Designing a binder for a MarR family regulator from Burkholderia

The target is a winged helix-turn-helix transcriptional regulator of the MarR family, a group of proteins that typically bind DNA as dimers. The sequence used here may be only one domain of it.

Target sequence: MPAHVHGLTSARWQVLGAIAMATEAPSIPQIADAMGITRQAVLKQINVLTGDGLVDALPNPAHKRSPLYALTPRGEAAYQAVVGQWQQHVREIAGNFSSADLDAAIRVLS

The site poses a mixed chemical problem. Much of it is greasy: A18, M21, A34, M35, W86, V90, A94, F97, V108 and L109 offer carbon-rich surface that a binder can bury. Between and around these lie polar groups, including Q14, D33, Q87 and the exposed backbone near A20 and V108. A binder has to cover the first kind of surface without leaving the second unsatisfied.

The starting design is a minibinder of three helices.

Starting design: PKLSPEALSLLFQIRDAARRSGDETAAEIGEIIFSYYWEHGASPEELRRVLREMRRYVRRRAQ

Its short N-terminal loop lies along target residues A20 to T23, with K2 and L3 making hydrogen bonds there. Helix 1 places L8, S9 and F12 over target A18, A34 and M35. Helix 2 supplies most of the greasy contact, with I29, I32, I33, F34 and W38 among its contributors. Helix 3 adds R49, V50 and E53 near target V108.

Every structure and every outcome below is computed; nothing here has been measured in a laboratory. Each design is compared with the current lead, which is the best one so far, and replaces it only if predicted affinity rises.

1. What happens with E53A, which swaps a charged side chain on helix 3 for a small methyl group? Result: predicted affinity holds about level, and the current lead stays. Binder E53 lies against target V108, and A53 scarcely reaches it. The contact seems to contribute little, perhaps because a charged side chain gains little from a greasy valine.

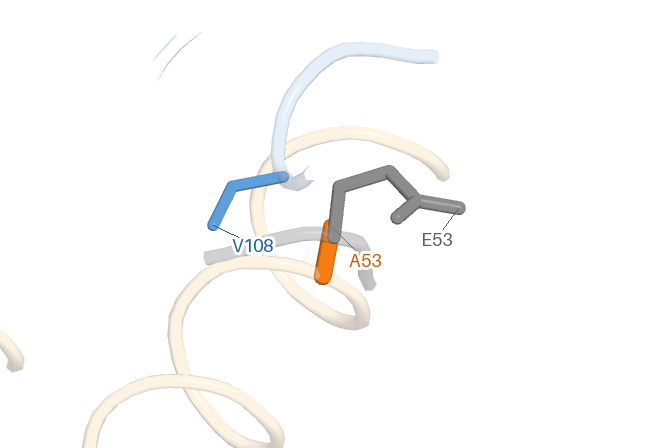
Close-up of E53A beside target V108, with the old side chain in gray, the new one in orange and the target in blue. Here and below, any dashes link polar atoms that lie close in one sampled model; the text counts only contacts that most of the models share.

2. On helix 1, L8N replaces a greasy side chain with a polar one of similar size. How does the design respond? Result: predicted affinity falls steeply, so the mutation is dropped. Binder L8 sits against target A18 and A34. With N8 the model no longer settles on a reliable placement, so its new contacts can't be read. A likely reason is that a polar amide is a poor match for a greasy pocket.

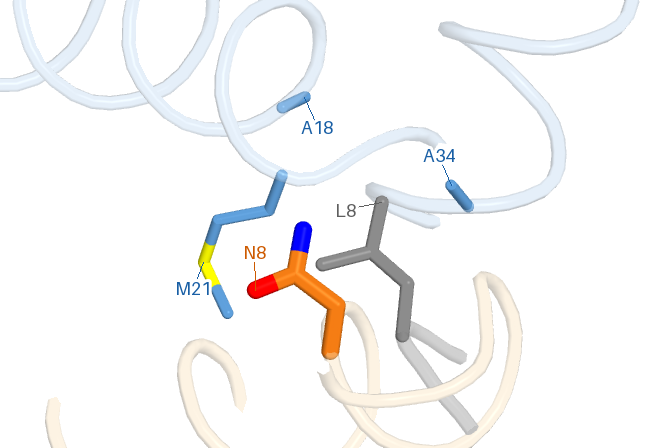
Close-up of L8N, with target residues A18, M21 and A34.

3. Now four mutations arrive together: K2E/E31S/V50M/E53F, spread over the loop, helix 2 and helix 3. Do they help? Result: predicted affinity drops a long way, and the current lead is kept. Before the change, K2 hydrogen-bonds to the backbone of target A20 and lies along M21, A22 and T23, V50 and E53 touch V108, and E31 only grazes W86 and V90. Afterward the binder has no trustworthy placement, so the contacts don't show which mutation does the harm.

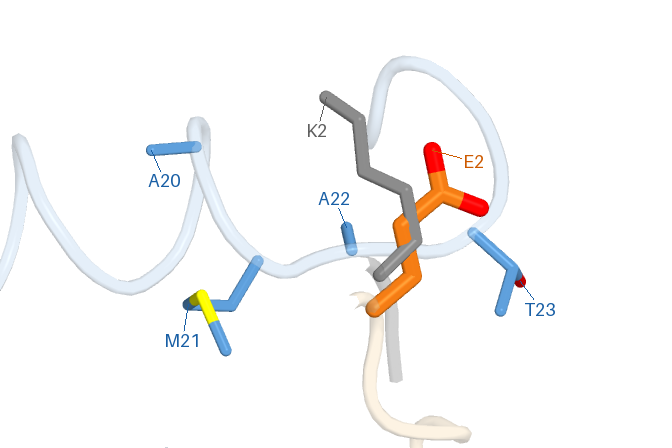
Close-up of K2E in the binder's loop, with target residues A20, M21, A22 and T23.

4. Consider R15Q/I29Y/S35V/Y36V, one mutation on helix 1 and three on helix 2. Is this a better fit? Result: it is much worse by predicted affinity, and nothing is carried forward. The binder takes up a different pose. R15 gives up its hydrogen bond to target Q14, and Q15 only brushes W86. Y29 meets A105 and V108, V35 moves onto V90, A94 and F97, and V36 trades L109 for L102. Greasy contacts remain plentiful, but with the whole binder moved, no single mutation can be blamed.

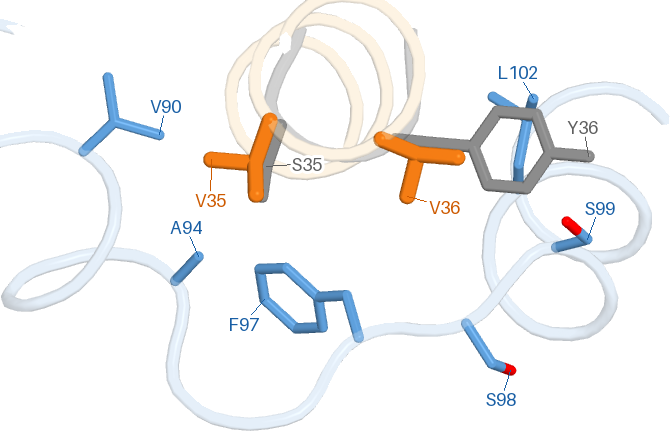
Close-up of S35V and Y36V, with the old binder laid onto the new pose and target residues V90, A94, F97, S98, S99 and L102.

5. What does S9K do, putting a long, positively charged side chain on helix 1 where a small serine was? Result: predicted affinity rises, and this design becomes the current lead. S9 touches only target A34. K9 keeps that contact and adds a salt bridge with D33. The opposite charges probably account for the gain.

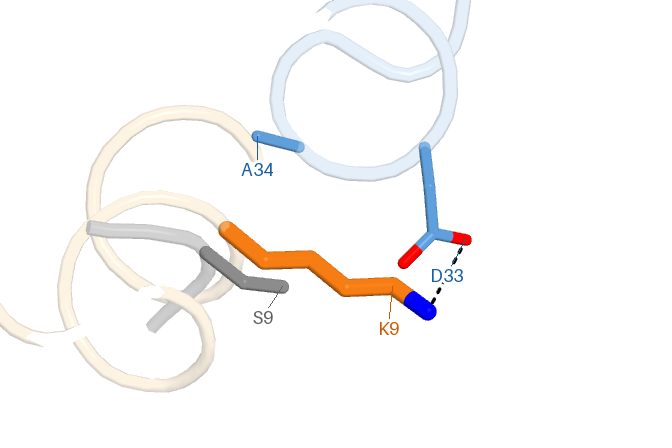
Close-up of S9K, with target residues D33 and A34.

6. If a positive charge is kept at this position but its shape changes, as in K9R, does the design hold up? Result: predicted affinity falls, and K9 stays in the current lead. R9 still lies against target D33 and A34, but the salt bridge with D33 is no longer seen. The arginine may be less well placed to pair with the acid, although both side chains carry the same charge.

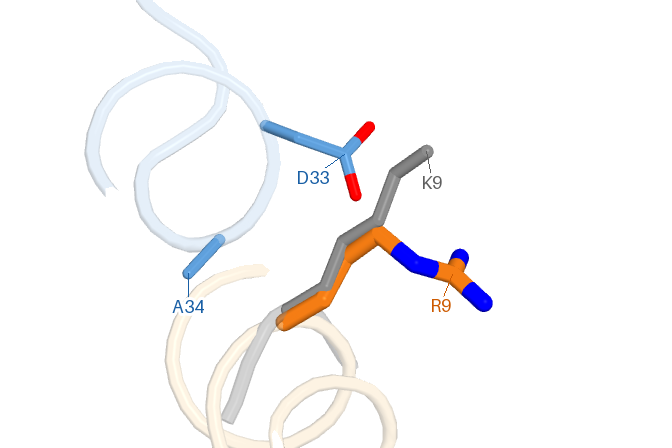
Close-up of K9R, with target residues D33 and A34.

7. L3F turns a branched aliphatic side chain in the loop into an aromatic ring. Better or worse? Result: predicted affinity improves, and F3 joins K9 in the current lead. The side chain still rests on target M21, as L3 did. The backbone of residue 3 bonds to the backbone of M21 before the change, and to both M21 and T23 after it. The larger ring may cover M21 better, but the listed contacts differ too little to prove it.

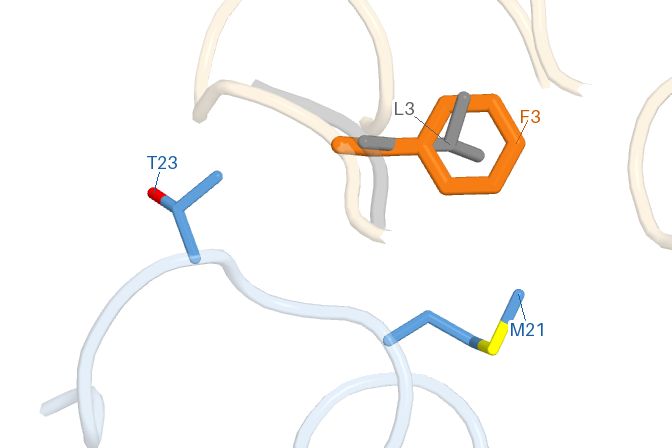
Close-up of L3F, with target residues M21 and T23.

8. Next comes E31D/Y37F/Y57N/R60F, two mutations on helix 2 and two on helix 3. Does the set pay off? Result: predicted affinity declines, and the current lead is unchanged. E31 hydrogen-bonds to target W86, whereas D31 merely grazes W86 and V90; its shorter side chain may not reach. F60 gains contact with L109, N57 skims the same residue, and position 37 has no lasting contact either way. E28 and I29 also lose F97. The four mutations can't be separated.

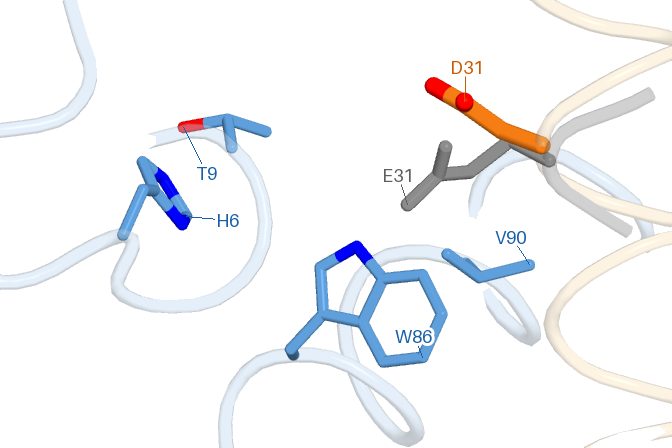
Close-up of E31D, with target residues H6, T9, W86 and V90.

9. Try F3Y/K9R/E31R/F34Y, which adds hydroxyls to two aromatic rings, revisits position 9 and reverses the charge at 31. Where does it land? Result: far below the current lead in predicted affinity, so it is set aside. Y3 keeps the contacts of F3, and R9 this time retains the salt bridge with target D33. R31, however, loses the hydrogen bond to W86, and Y34 hardly meets W86, where F34 lay firmly against it. Those losses fit the drop, though the mutations were made together.

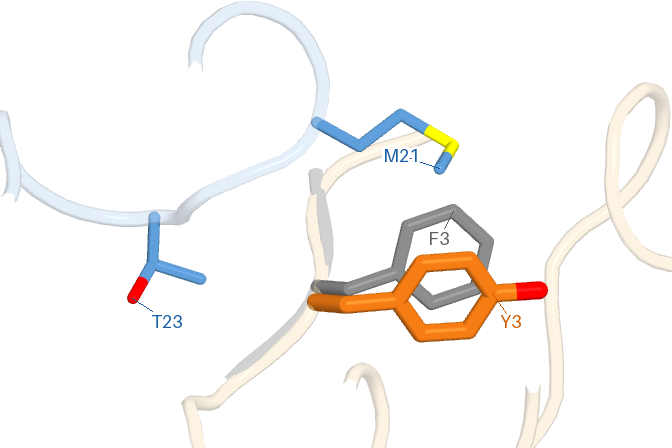
Close-up of F3Y, with target residues M21 and T23.

10. K2R/L8V/F34Y/E53K makes mostly conservative swaps across all parts of the binder. Is it an advance? Result: no, predicted affinity falls and the current lead remains. Several contacts actually grow: R2 hydrogen-bonds to the backbone of target A20 and A22, and K53 to that of S110. Y34 keeps its place on W86. V8, smaller than leucine, touches A18 and M21 but leaves A34. The contacts don't clearly explain the result.

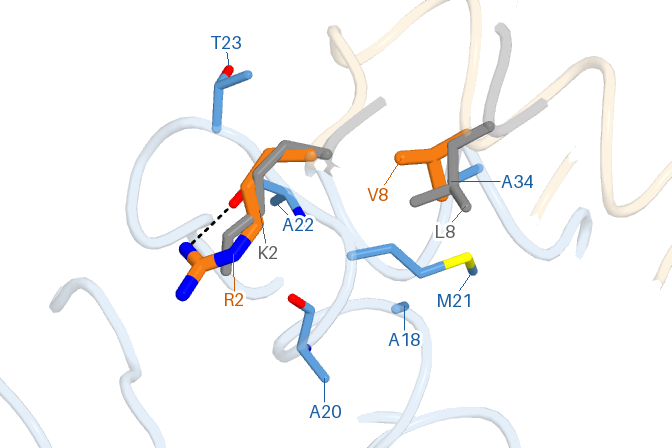
Close-up of K2R and L8V, with target residues A18, A20, M21, A22, T23 and A34.

11. Would F3Y/K9R/R15K/R60M, three mutations near the N-terminal half and one on helix 3, do better? Result: predicted affinity is lower, and the current lead stands. Y3 again reproduces the contacts of F3, and R9 holds its salt bridge with target D33. K15 gives up the hydrogen bond to Q14 and only skims it, while residue 60 has no lasting contact before or after. The lost bond is the clearest change, but it can't be singled out as the cause.

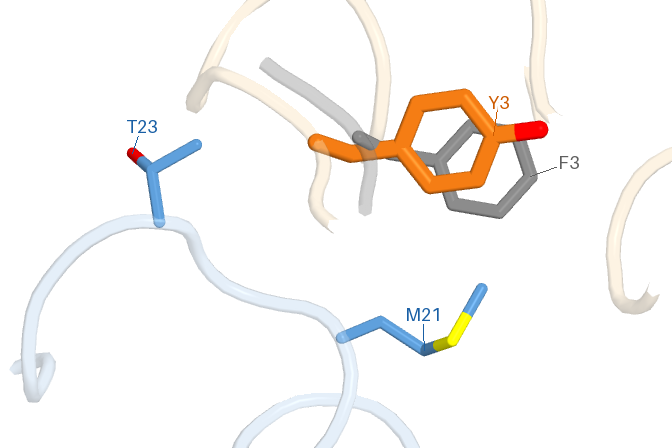
Close-up of F3Y, with target residues M21 and T23.

12. What about F3L/P5M/F12L/Y57A, which restores the original leucine at 3 and alters three further positions? Result: predicted affinity falls heavily, and none of the four is kept. The pose shifts. L3 still bonds to the backbone of target M21 and T23, and M5 reaches P26, Q30 and I31. L12 keeps M35 but loses A18, R15 loses its bond to Q14, and E28 and I29 leave F97. Swapping two aromatic rings for smaller leucines may loosen the fit, but the shift blurs any single cause.

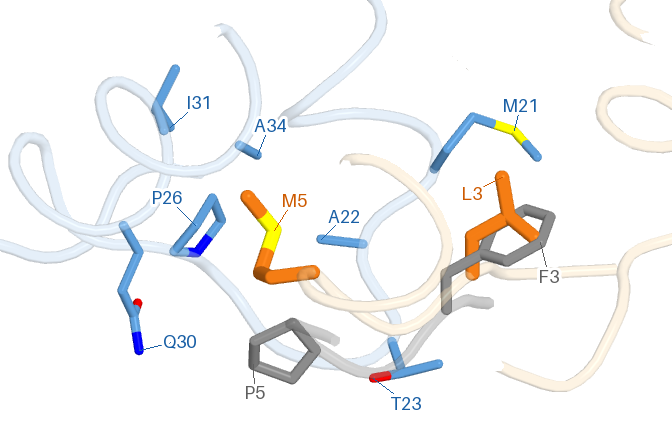
Close-up of F3L and P5M, with target residues M21, A22, T23, P26, Q30, I31 and A34.

13. K9E puts a negative charge on helix 1 in place of a positive one. What follows? Result: predicted affinity falls, so K9 is retained. E9 still touches target A34 but loses D33 altogether, salt bridge included. Two negative charges repel, which is the probable reason.

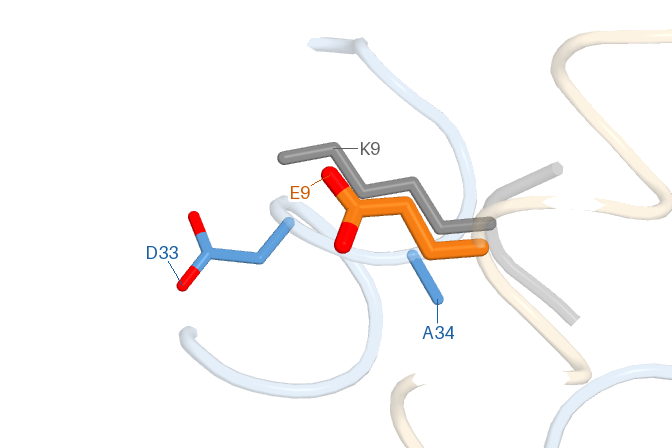
Close-up of K9E, with target residues D33 and A34.

14. R15V removes a long, charged side chain from helix 1 and leaves a short greasy one. Can the design absorb it? Result: it can't, by these predictions; affinity is computed to fall sharply, and R15 stays. R15 hydrogen-bonds to target Q14, while V15 has no steady contact. Valine's side chain cannot form such a bond, which probably contributes. Yet L8, F12 and W38 each gain a contact, so the size of the fall is not fully explained.

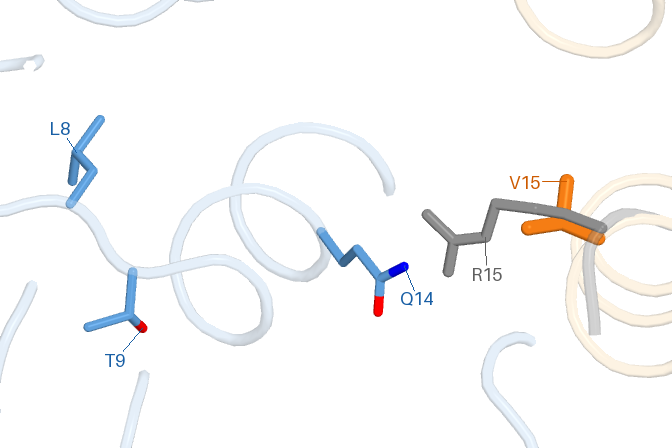
Close-up of R15V, with target residues L8, T9 and Q14.

15. R20Q, also on helix 1, exchanges a charged side chain for a neutral polar one. Any effect? Result: predicted affinity is essentially unchanged, and the current lead keeps R20. Neither side chain has a lasting contact with the target, which fits the flat outcome.

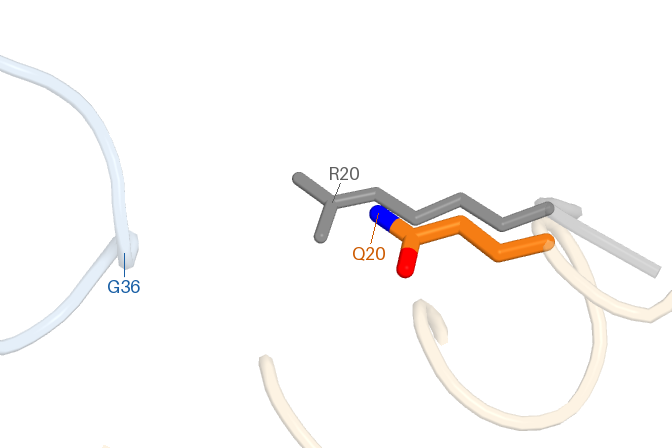
Close-up of R20Q, with target residue G36.

16. Take L8I/I29L/S35N/W38Y, with one mutation on helix 1 and three on helix 2. Does the combination work? Result: predicted affinity rises, and all four mutations enter the current lead. N35 keeps S35's contacts with target W86 and V90 and adds a hydrogen bond to Q87, which E39 now bonds to as well. Y38 gives up W38's hydrogen bond to Y79 but holds M21 and W86 and reaches V83. I8 moves from A18 and A34 to M21 and A22, and L29 only grazes A105. R15 loses its bond to Q14. The new polar contacts at Q87 may help, but the credit belongs to the set.

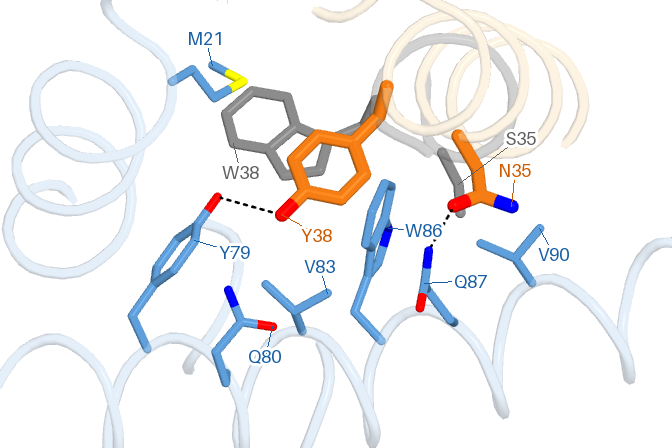
Close-up of W38Y and S35N, with target residues M21, Y79, Q80, V83, W86, Q87 and V90.

17. E28Q/F34L/E39M/R49L makes the binder greasier at three positions and removes a charge at the fourth. Is that an improvement? Result: predicted affinity plunges, and the current lead is untouched. The pose shifts. R49's side chain had bonded to the backbone of target V108, L109 and S110, and L49 has no steady contact. M39 gains V83 and W86 but loses E39's bond to Q87, and L34 leaves M21 and W86. Greasy side chains can't replace lost hydrogen bonds, a plausible part of the story, though the four changes came together.

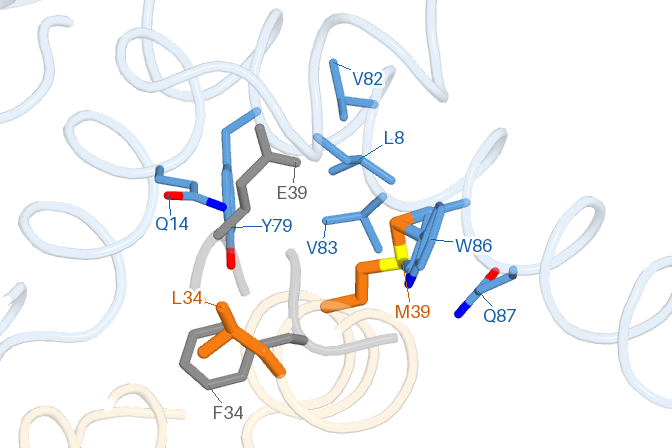
Close-up of E39M and F34L, with the old binder laid onto the new pose and target residues L8, Q14, Y79, V82, V83, W86 and Q87.

18. S4T adds one methyl group in the loop. Does it matter? Result: predicted affinity stays about where it was, and S4 remains. Both side chains only skim target T23. R49 loses its contact with S110, with no visible cost. The mutation is small and so is the contact, which suits the outcome.

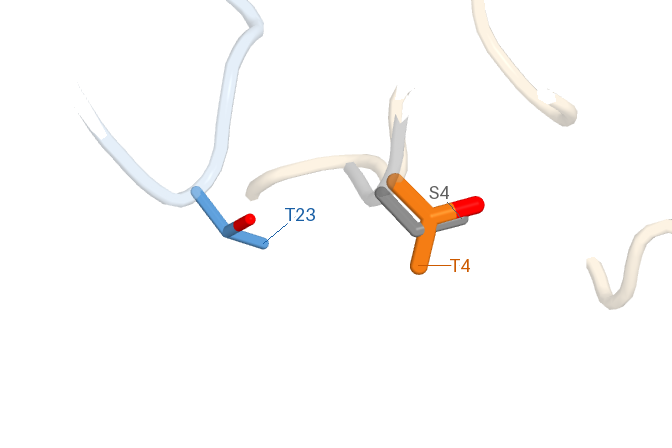
Close-up of S4T, with target residue T23.

19. Finally, Y37L on helix 2 replaces a tyrosine with a smaller, fully greasy side chain. Gain or loss? Result: a loss, with predicted affinity falling and Y37 kept. L37 does make a firmer contact with target L109 than Y37, which only brushes it. Elsewhere, F34 leaves M21, and Y38 leaves V83 and W86. Those losses may outweigh the local gain, though the contacts don't show why they occur.

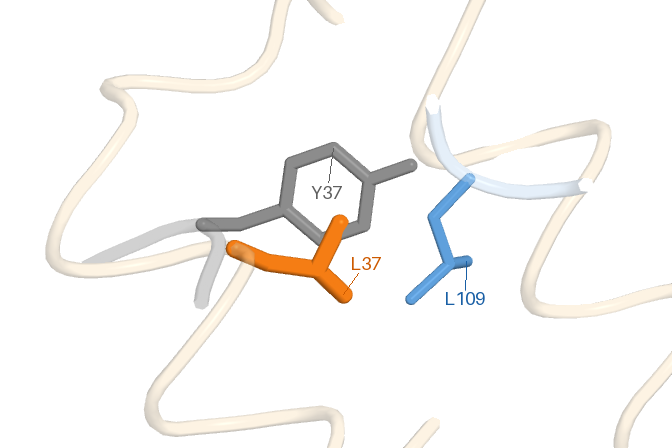
Close-up of Y37L, with target residue L109.

The overall best is the design that took in L8I/I29L/S35N/W38Y on top of S9K and L3F. Its predicted affinity is far above that of the starting design, and its modelled pose is a confident one.

Final design: PKFSPEAIKLLFQIRDAARRSGDETAAELGEIIFNYYYEHGASPEELRRVLREMRRYVRRRAQ

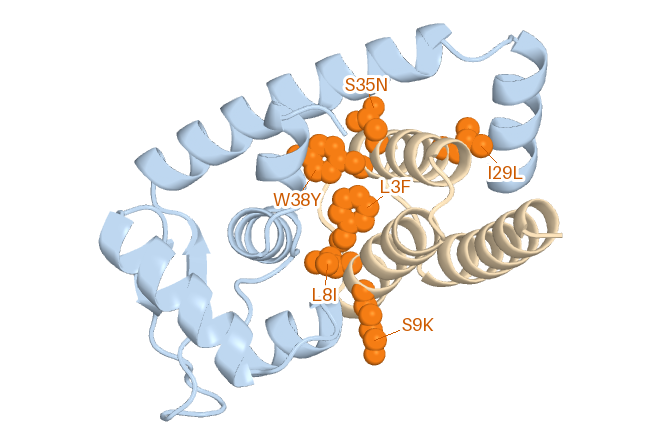
The whole final complex, with the target in pale blue, the binder in pale orange and the side chains that differ from the start as orange spheres.

What does this target want from a binder? The predictions favor a greasy core with well-placed polar groups around it.

In the loop, they favor an aromatic F3 over leucine on target M21, with K2 bonding to the backbone of A20. Tyrosine at 3 keeps the same contacts but appears only in combinations that lose.

On helix 1, position 8 calls for an aliphatic side chain: asparagine alone is very costly, while isoleucine belongs to the best design. Position 9 favors lysine beside D33, since serine, arginine and glutamate each do worse in direct comparison. R15 also looks worth keeping, although its bond to Q14 is absent from the final model, so its role is unclear.

On helix 2, F34 against M21 and W86, E31 bonding to W86, and N35 and E39 bonding to Q87 form the center of the final interface. Replacements at 31, 34 and 39 were tried only in groups that lost, so each one's share is uncertain. The benefit of N35 and Y38 likewise rests on a group of four. Y37 is better left alone, even though leucine touches the target more.

On helix 3, R49 is expected to matter for its bonds to the backbone of V108, L109 and S110, but it too was changed only within a group. Positions 4, 20 and 53 tolerate the single mutations tried there.

The predictions advise against a polar side chain at position 8, a negative charge facing D33, and trading polar contacts for grease. More contact does not by itself mean higher predicted affinity.